# Mutations in a nanobody directed at S-adenosylmethionine decarboxylase

The target was the S-adenosylmethionine decarboxylase proenzyme from Weeksellaceae: MNPLSSKGLHILLTLETESEDLLLDSKGFLMFTEEILKTREVEIVGVTNHIFENNSFTSAVILKESHLCIHTWPEFKQLTFDVFLCNYTQDNTEKVEQIADEVVQYFKANTIQKHKIYR

The starting binder was a nanobody (VHH) of 123 residues: QLQLVESGGGLVQAGGSLRLSCTASGFTTYMGWFRQGPGKEREFVASIFRSPGITNYADSVKGRFTISRDNAKNTLYLQMNSLKSEDTAVYYCAARDPDVDPDTGKLEISYYWGKGTRVTVSS

A model of the two together, with the target as the first chain:
């Protein structure tokens, strides 16, 4: 095994949505995230979640060799999201792309900004 | 405690249709149907998030079963069409509720099950 053989993909999104109830539903997002990660054999090892006065939330989901994070802005009907999976034992590039696409679909969102970084 | 109560099971001829209902006593974000046939392990049938456009189906029921929910009534539905003898089972309503331990960061999933409703498909 060669842990230095490839860079991992990090996708960062700024999304806009009319589905305002989803921006206030941290448990819904966590359950959705658990499901889409389980389907792709990506293990969650920890979560930190915070709910603000206006019921927006921010979550950091720690993965075995990576992370994903979200922050919702219901007052602007927007959210920011990022997902990173290391390419330690396999090429996870496609999984990162698929996870980002599923989050866009979950929120029924339009993408305002998308950045791809290989690190 | 979240309670789930199923209804709508019964005896139906092959090729027929049946609609199952499940009323939840509180808010849920993830609900689904499982079934257990004679001598078999419980298996996944379908699931749905609060958004009706986000559903999943077991391959054996795709195109024949439709899961839906009415959030105002806290009610989950399963429309079963083109029923086959293989669909004979006790059907269970299920819900999952994630929680995060604030001290450890551990994600815990609470699982809730109904008592089940029996569906028998005769030829």
């Amino acid at each position: 095994m060669n842990p230095l053989s490839s860079k991992g993909l990090h996708i960062l999104l700024t999304l806009e949505t009319e589905s305002e109830d989803l921006l206030l539903d941290s448990k819904g997002f966590l359950m959705f995230t658990e499901e889409i990660l389980k389907t792709r054999e990506v293990e969650i090892v920890g979560v930190t979640n915070h709910i603000f006065e206006n019921n927006s939330f921010t979550s950091a989901v720690i993965l075995k060799e990576s992370h994903l994070c979200i922050h919702t802005w219901p007052e602007f009907k927007q959210l920011t999201f990022d997902v990173f999976l290391c390419n330690y034992t396999q090429d996870n590039t496609e999984k990162v792309e698929q996870i980002a696409d599923e989050v866009v679909q979950y929120f029924k969102a339009n993408t305002i900004q998308k950045h791809k970084i290989y690190r | 405690q979240l309670q789930l109560v199923e209804s709508g099971g019964g005896l139906v001829q092959a090729g027929g249709s049946l609609r199952l209902s499940c009323t939840a006593s509180g808010f849920t974000t993830y609900m689904g149907w499982f079934r257990q046939g004679p001598g078999k392990e419980r298996e996944f049938v379908a699931s749905i998030f609060r958004s009706p456009g986000i559903t999943n189906y077991a391959d054996s029921v795709k195109g024949r079963f439709t899961i839906s929910r009415d959030n105002a009534k806290n009610t989950l539905y399963l429309q079963m069409n083109s029923l086959k003898s293989e669909d004979t089972a006790v059907y269970y309503c299920a819900a999952r509720d994630p929680d995060v331990d604030p001290d450890t960061g551990k994600l815990e999933i609470s699982y809730y099950w109904g008592k089940g409703t029996r569906v028998t498909v005769s030829s």

The site comprised a target helix running through Lys27, Met31, Glu34 and Lys38, a strand containing Val47, and a patch around Tyr106. Residues are numbered sequentially along each chain, not by an antibody scheme. All structures and outcomes were computed, and none came from an assay. Each mutant was built on the best design so far, termed the working design, and compared with it.

## G105N

The G105N variant was predicted to gain affinity and became the working design. Binder residue 105 made a backbone-to-backbone hydrogen bond with target Val47 both before and after, so the contacts did not explain the gain. Replacing a flexible glycine may have steadied the loop.

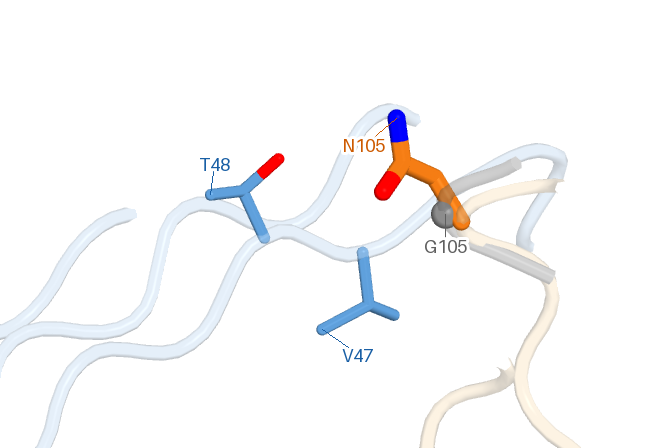
G105N near target Val47 and Thr48, with the old residue in gray, the new in orange and the target's residues in blue. In every panel, a dashed line is a polar contact in that particular model; some don't hold up in repeat predictions, and the text doesn't count them.

## I54L and V100Y

If tested, the I54L/V100Y mutant would be expected to fall far behind the working design. Binder Ile54 had rested against target Phe32 and Tyr106, and binder Val100 against target Val47, but the mutant could not be placed reliably. Tyrosine may have been too bulky beside the strand, although this pair did not separate the two effects.

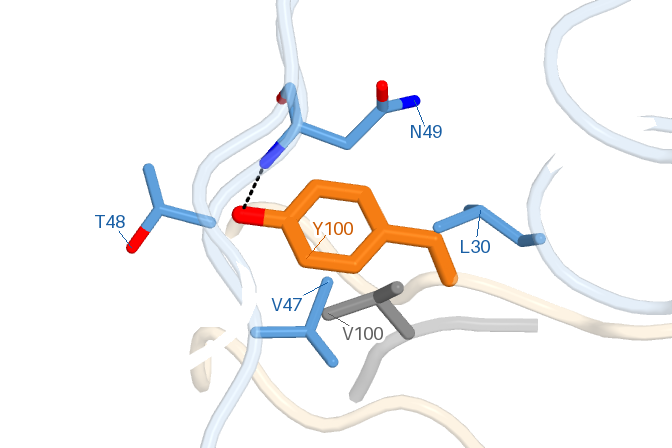
V100Y with target Leu30, Val47, Thr48 and Asn49.

## T29E

For T29E, predicted binding moved downward, and threonine was retained. In the working design, binder Thr29 lay against target Lys27. Glutamate also reached target Gly28 and Met31, and binder Phe49 picked up target Glu35. However, the new carboxylate sat near target Asp25, and repulsion between the two plausibly outweighed the added packing.

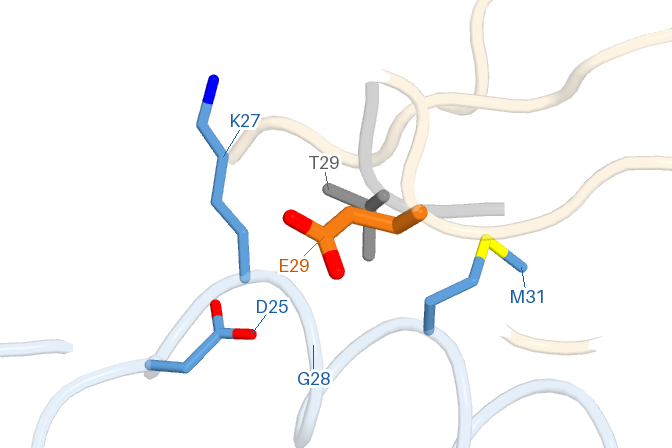
T29E with target Asp25, Lys27, Gly28 and Met31.

## G53P

The G53P variant suffered a large loss of predicted affinity and was discarded. Binder Gly53 had made no consistent contact with the target, yet proline left the complex without a dependable model. Its ring restricts the backbone and may have distorted the loop carrying binder Ser51 and Ile54.

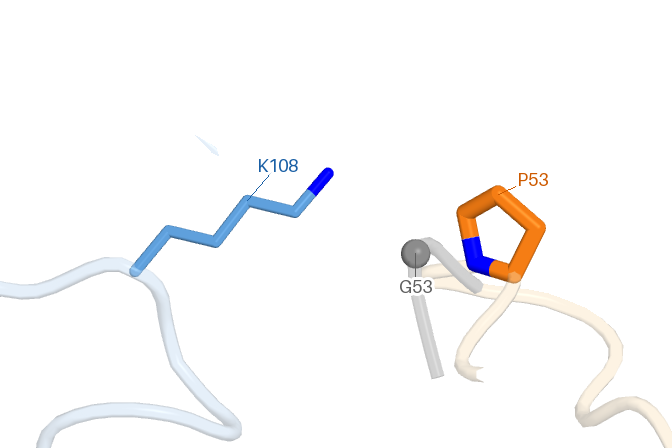
G53P overlaid on the earlier design's pose, with target Lys108.

## S51N

In a test, S51N would be expected to come out ahead, and it was carried forward. Like the serine it replaced, binder Asn51 hydrogen-bonded to target Asp21 and lay against target Leu22. The longer amide may have met the carboxylate at a better angle, but the unchanged partners offered no clear explanation.

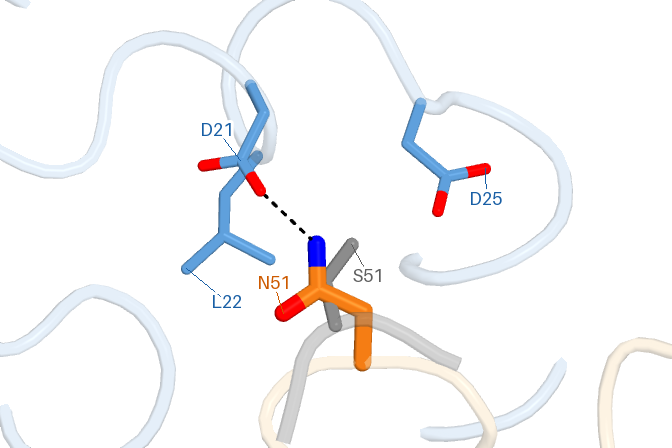
S51N with target Asp21, Leu22 and Asp25.

## T29I, I54L and S110T

Together, T29I, I54L and S110T left predicted binding about level and were not adopted. Binder Ile29 added target Lys27 to the Met31 contact that threonine made at this stage, while binder Leu107 lost target Val47. Binder Leu54 kept target Phe32 and Tyr106, and position 110 had no steady partner in either form. The apparent tolerance of leucine suggested that V100Y had been the more damaging member of the earlier pair.

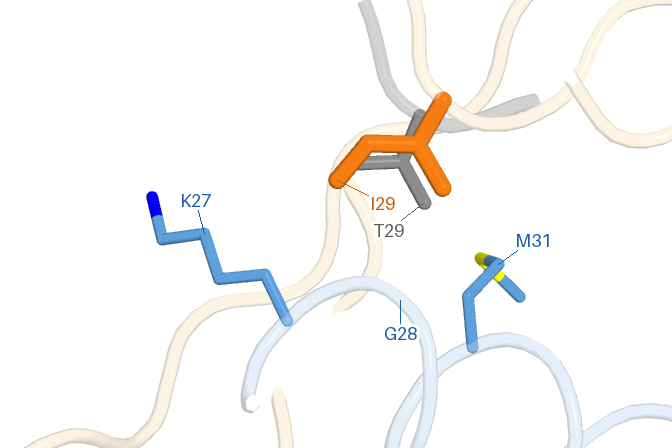
T29I with target Lys27, Gly28 and Met31.

## T29I and Y30L

The T29I/Y30L variant gained predicted affinity, and both mutations were kept. The original residues had each contacted only target Met31. Binder Ile29 now covered target Lys27, Gly28 and Met31, and binder Leu30 spanned target Met31 and Glu35, although binder Leu107 again lost target Val47. Aliphatic side chains seemed to fit the helix surface around the methionine well. Since T29I had previously appeared with different companions, neither mutation could be given sole credit.

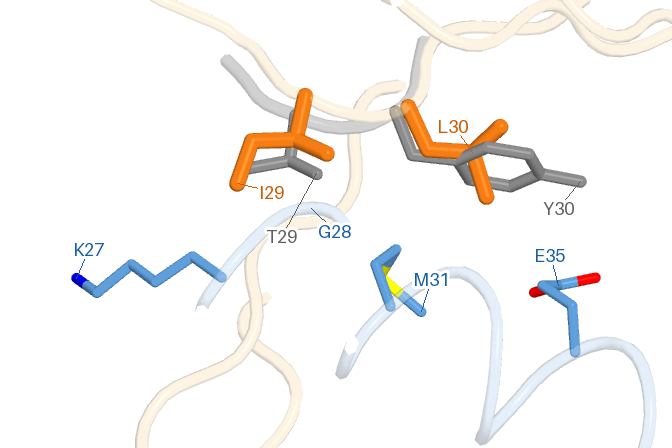
T29I and Y30L with target Lys27, Gly28, Met31 and Glu35.

## K106T

If tested, K106T would be expected to finish roughly level with the working design, so lysine stayed. Binder Lys106 had only grazed target Val45, and threonine only brushed target Val47. Such marginal contact suggested that neither the length nor the charge of lysine mattered much here.

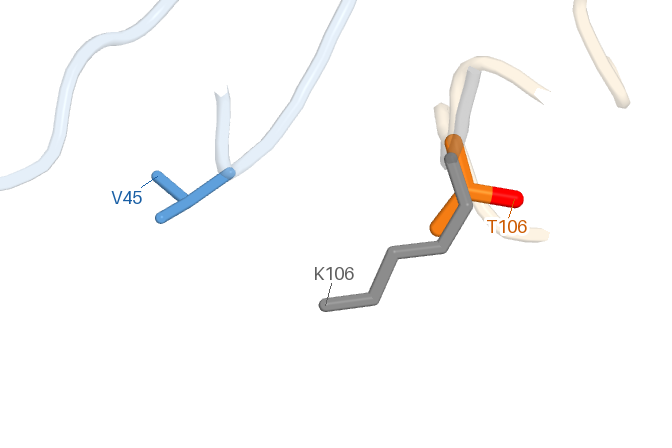
K106T with target Val45.

## D97N and E108I

With D97N and E108I, the predicted direction of binding was upward, and both entered the working design. Binder Asp97, initially salt-bridged to target Lys27, by now had no stable partner, and asparagine merely skimmed target Met31. Binder residue 108 made no lasting contact before or after. Direct contacts thus explained little, though removing two negative charges may have helped near an acidic stretch of the helix.

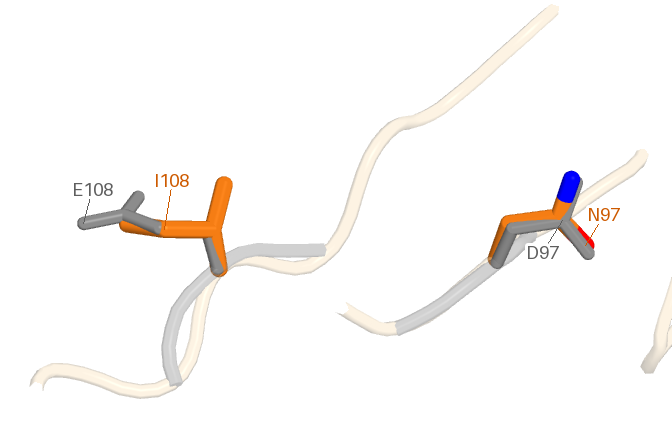
D97N and E108I, with no target residue close enough to be drawn.

## N51W, D99W and I109H

The N51W/D99W/I109H variant was predicted to lose affinity sharply and was set aside. Binder Asn51 had hydrogen-bonded to target Asp21, binder Asp99 had lightly touched target Lys27, and binder Ile109 had lain against target Met31 and Glu34. No credible binding arrangement emerged for the mutant. Two bulky indoles and a more polar residue at 109 offered several possible causes, none of them isolated.

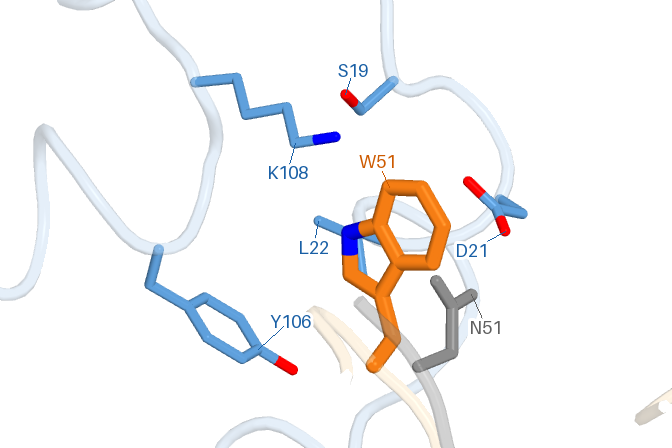
N51W with target Ser19, Asp21, Leu22, Tyr106 and Lys108.

## L107V

Put to a test, L107V would be expected to trail the working design by a wide margin, and leucine was retained. Binder Leu107 had packed against target Glu34, whereas the valine mutant could not be docked with confidence. Valine is also hydrophobic, but it is shorter and branches nearer the backbone, so reach and shape probably mattered at this position.

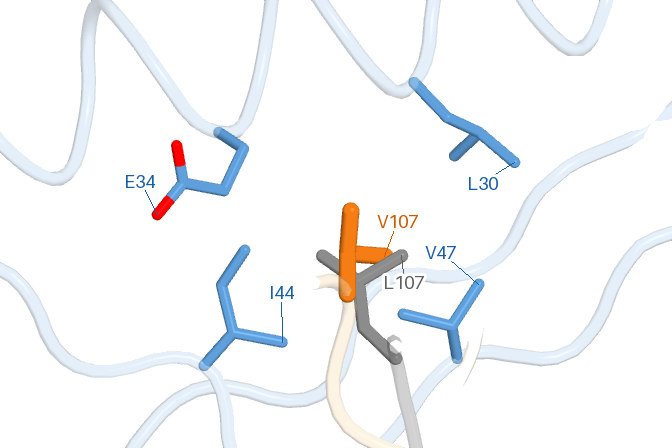
L107V with target Leu30, Glu34, Ile44 and Val47.

## K106G and L107W

For K106G with L107W, predicted binding went steeply downward, and neither was kept. Binder Lys106 had scarcely reached target Val45, while binder Leu107 had sat against target Glu34. The mutant's placement was too uncertain to assign contacts. Tryptophan may have overfilled the space between helix and strand, or glycine may have loosened the loop.

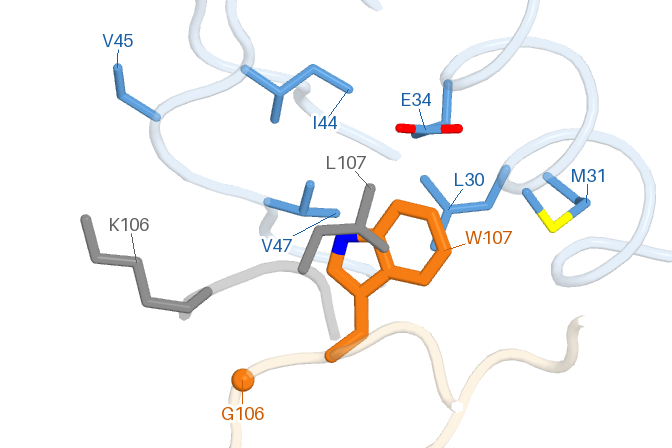
L107W and K106G overlaid on the earlier design's pose, with target Leu30, Met31, Glu34, Ile44, Val45 and Val47.

## R96K, P98V and Y111E

The R96K/P98V/Y111E variant was computed to gain affinity and became the working design. Binder Lys96 preserved arginine's salt bridge to target Glu35 and added packing against target Met31, while remaining near the like charge of target Lys38. Binder Val98 kept proline's contacts with target Lys27 and Met31, and binder Glu111 gave up tyrosine's glancing contact with target Lys38.

Elsewhere, binder Asp99 formed a salt bridge to target Lys27, and binder Leu107 regained target Val47. Binder Ile29 and Ile109 lost target Gly28 and Met31, respectively. The gain may therefore have reflected a resettling of the whole loop, and could not be assigned to one mutation.

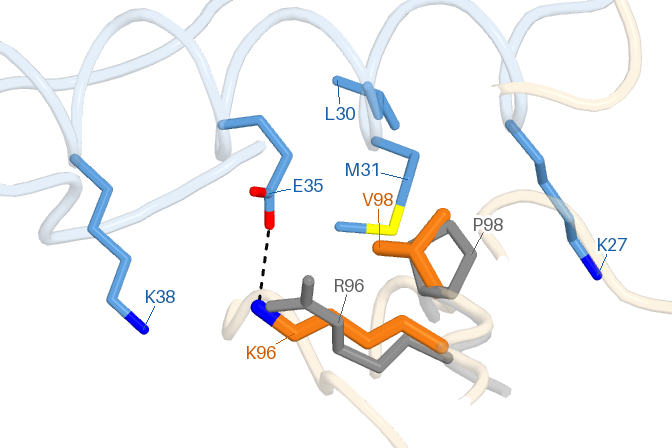
R96K and P98V with target Lys27, Leu30, Met31, Glu35 and Lys38.

## P52W, V100W and L107F

If tested, the P52W/V100W/L107F mutant would be expected to come out far behind, and it was discarded. Binder Trp52 kept target Leu22 but exchanged target Tyr106 for Ser19 and Lys108. Binder Trp100 and Phe107 kept the earlier partners and added target Thr48 and Ile44, respectively. Meanwhile, the hydrogen bond from binder Asn51 moved from target Asp21 to Asp25, and binder Phe49 lost target Glu35. The larger rings touched more of the target but may have displaced better-fitting interactions.

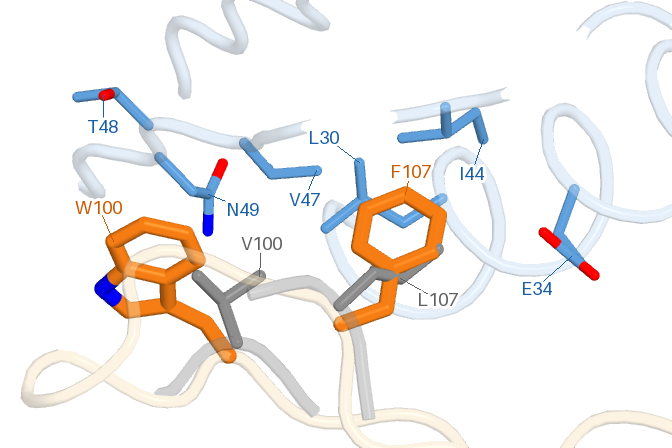
L107F and V100W with target Leu30, Glu34, Ile44, Val47, Thr48 and Asn49.

## L30T and N105L

With L30T and N105L, predicted binding declined, and the working design stood. Binder Thr30 replaced leucine's packing against target Met31 and Glu35 with a hydrogen bond to Glu35, while binder Leu105 preserved the backbone bond to target Val47. Target Glu35 lost both its salt bridge with binder Lys96 and its contact with binder Phe49, and binder Ile54 lost target Tyr106. New contacts from binder Phe49 to target Gly28 and from binder Ile109 to target Met31 apparently did not compensate. Disruption around Glu35 was a plausible cause, although N105L could also have contributed.

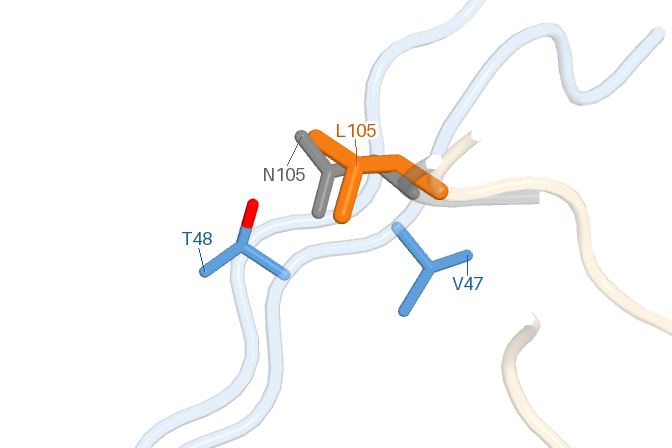
N105L with target Val47 and Thr48.

## The final design and the target's preferences

The best design carried T29I, Y30L, S51N, R96K, D97N, P98V, G105N, E108I and Y111E: QLQLVESGGGLVQAGGSLRLSCTASGFTILMGWFRQGPGKEREFVASIFRNPGITNYADSVKGRFTISRDNAKNTLYLQMNSLKSEDTAVYYCAAKNVDVDPDTNKLIISEYWGKGTRVTVSS

Its interface was modelled with confidence, and it was predicted to bind far better than the starting nanobody.

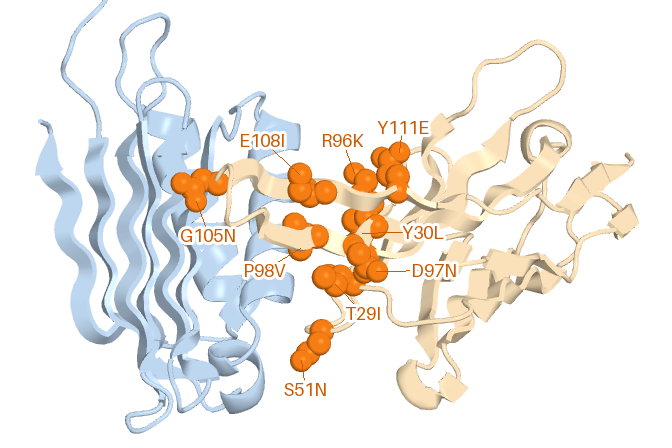
The final complex, with the target in pale blue, the binder in pale orange and side chains that differ from the start as orange spheres.

The predictions favored a hydrophobic surface around target Met31, formed by aliphatic residues at binder positions 29, 30 and 98 together with Phe49. Polar partners bordered it: binder Lys96 for target Glu35, binder Asp99 for target Lys27, and binder Asn51 for target Asp21. Binder Pro52 and Ile54 covered target Tyr106. Target Val47 was held by binder Val100, Leu107 and the backbone of residue 105, where asparagine was preferred to glycine, while binder Leu107 and Ile109 lay against target Glu34.

The predictions disfavored a negative charge at binder position 29, proline at 53 and valine at 107, as well as the pairing of threonine at 30 with leucine at 105. Every mutant that replaced binder Leu107 or introduced large aromatic residues fared far worse, although the aromatics always came with other mutations. On this evidence, the site was best served by medium-sized aliphatic side chains, with complementary polar groups at their margins.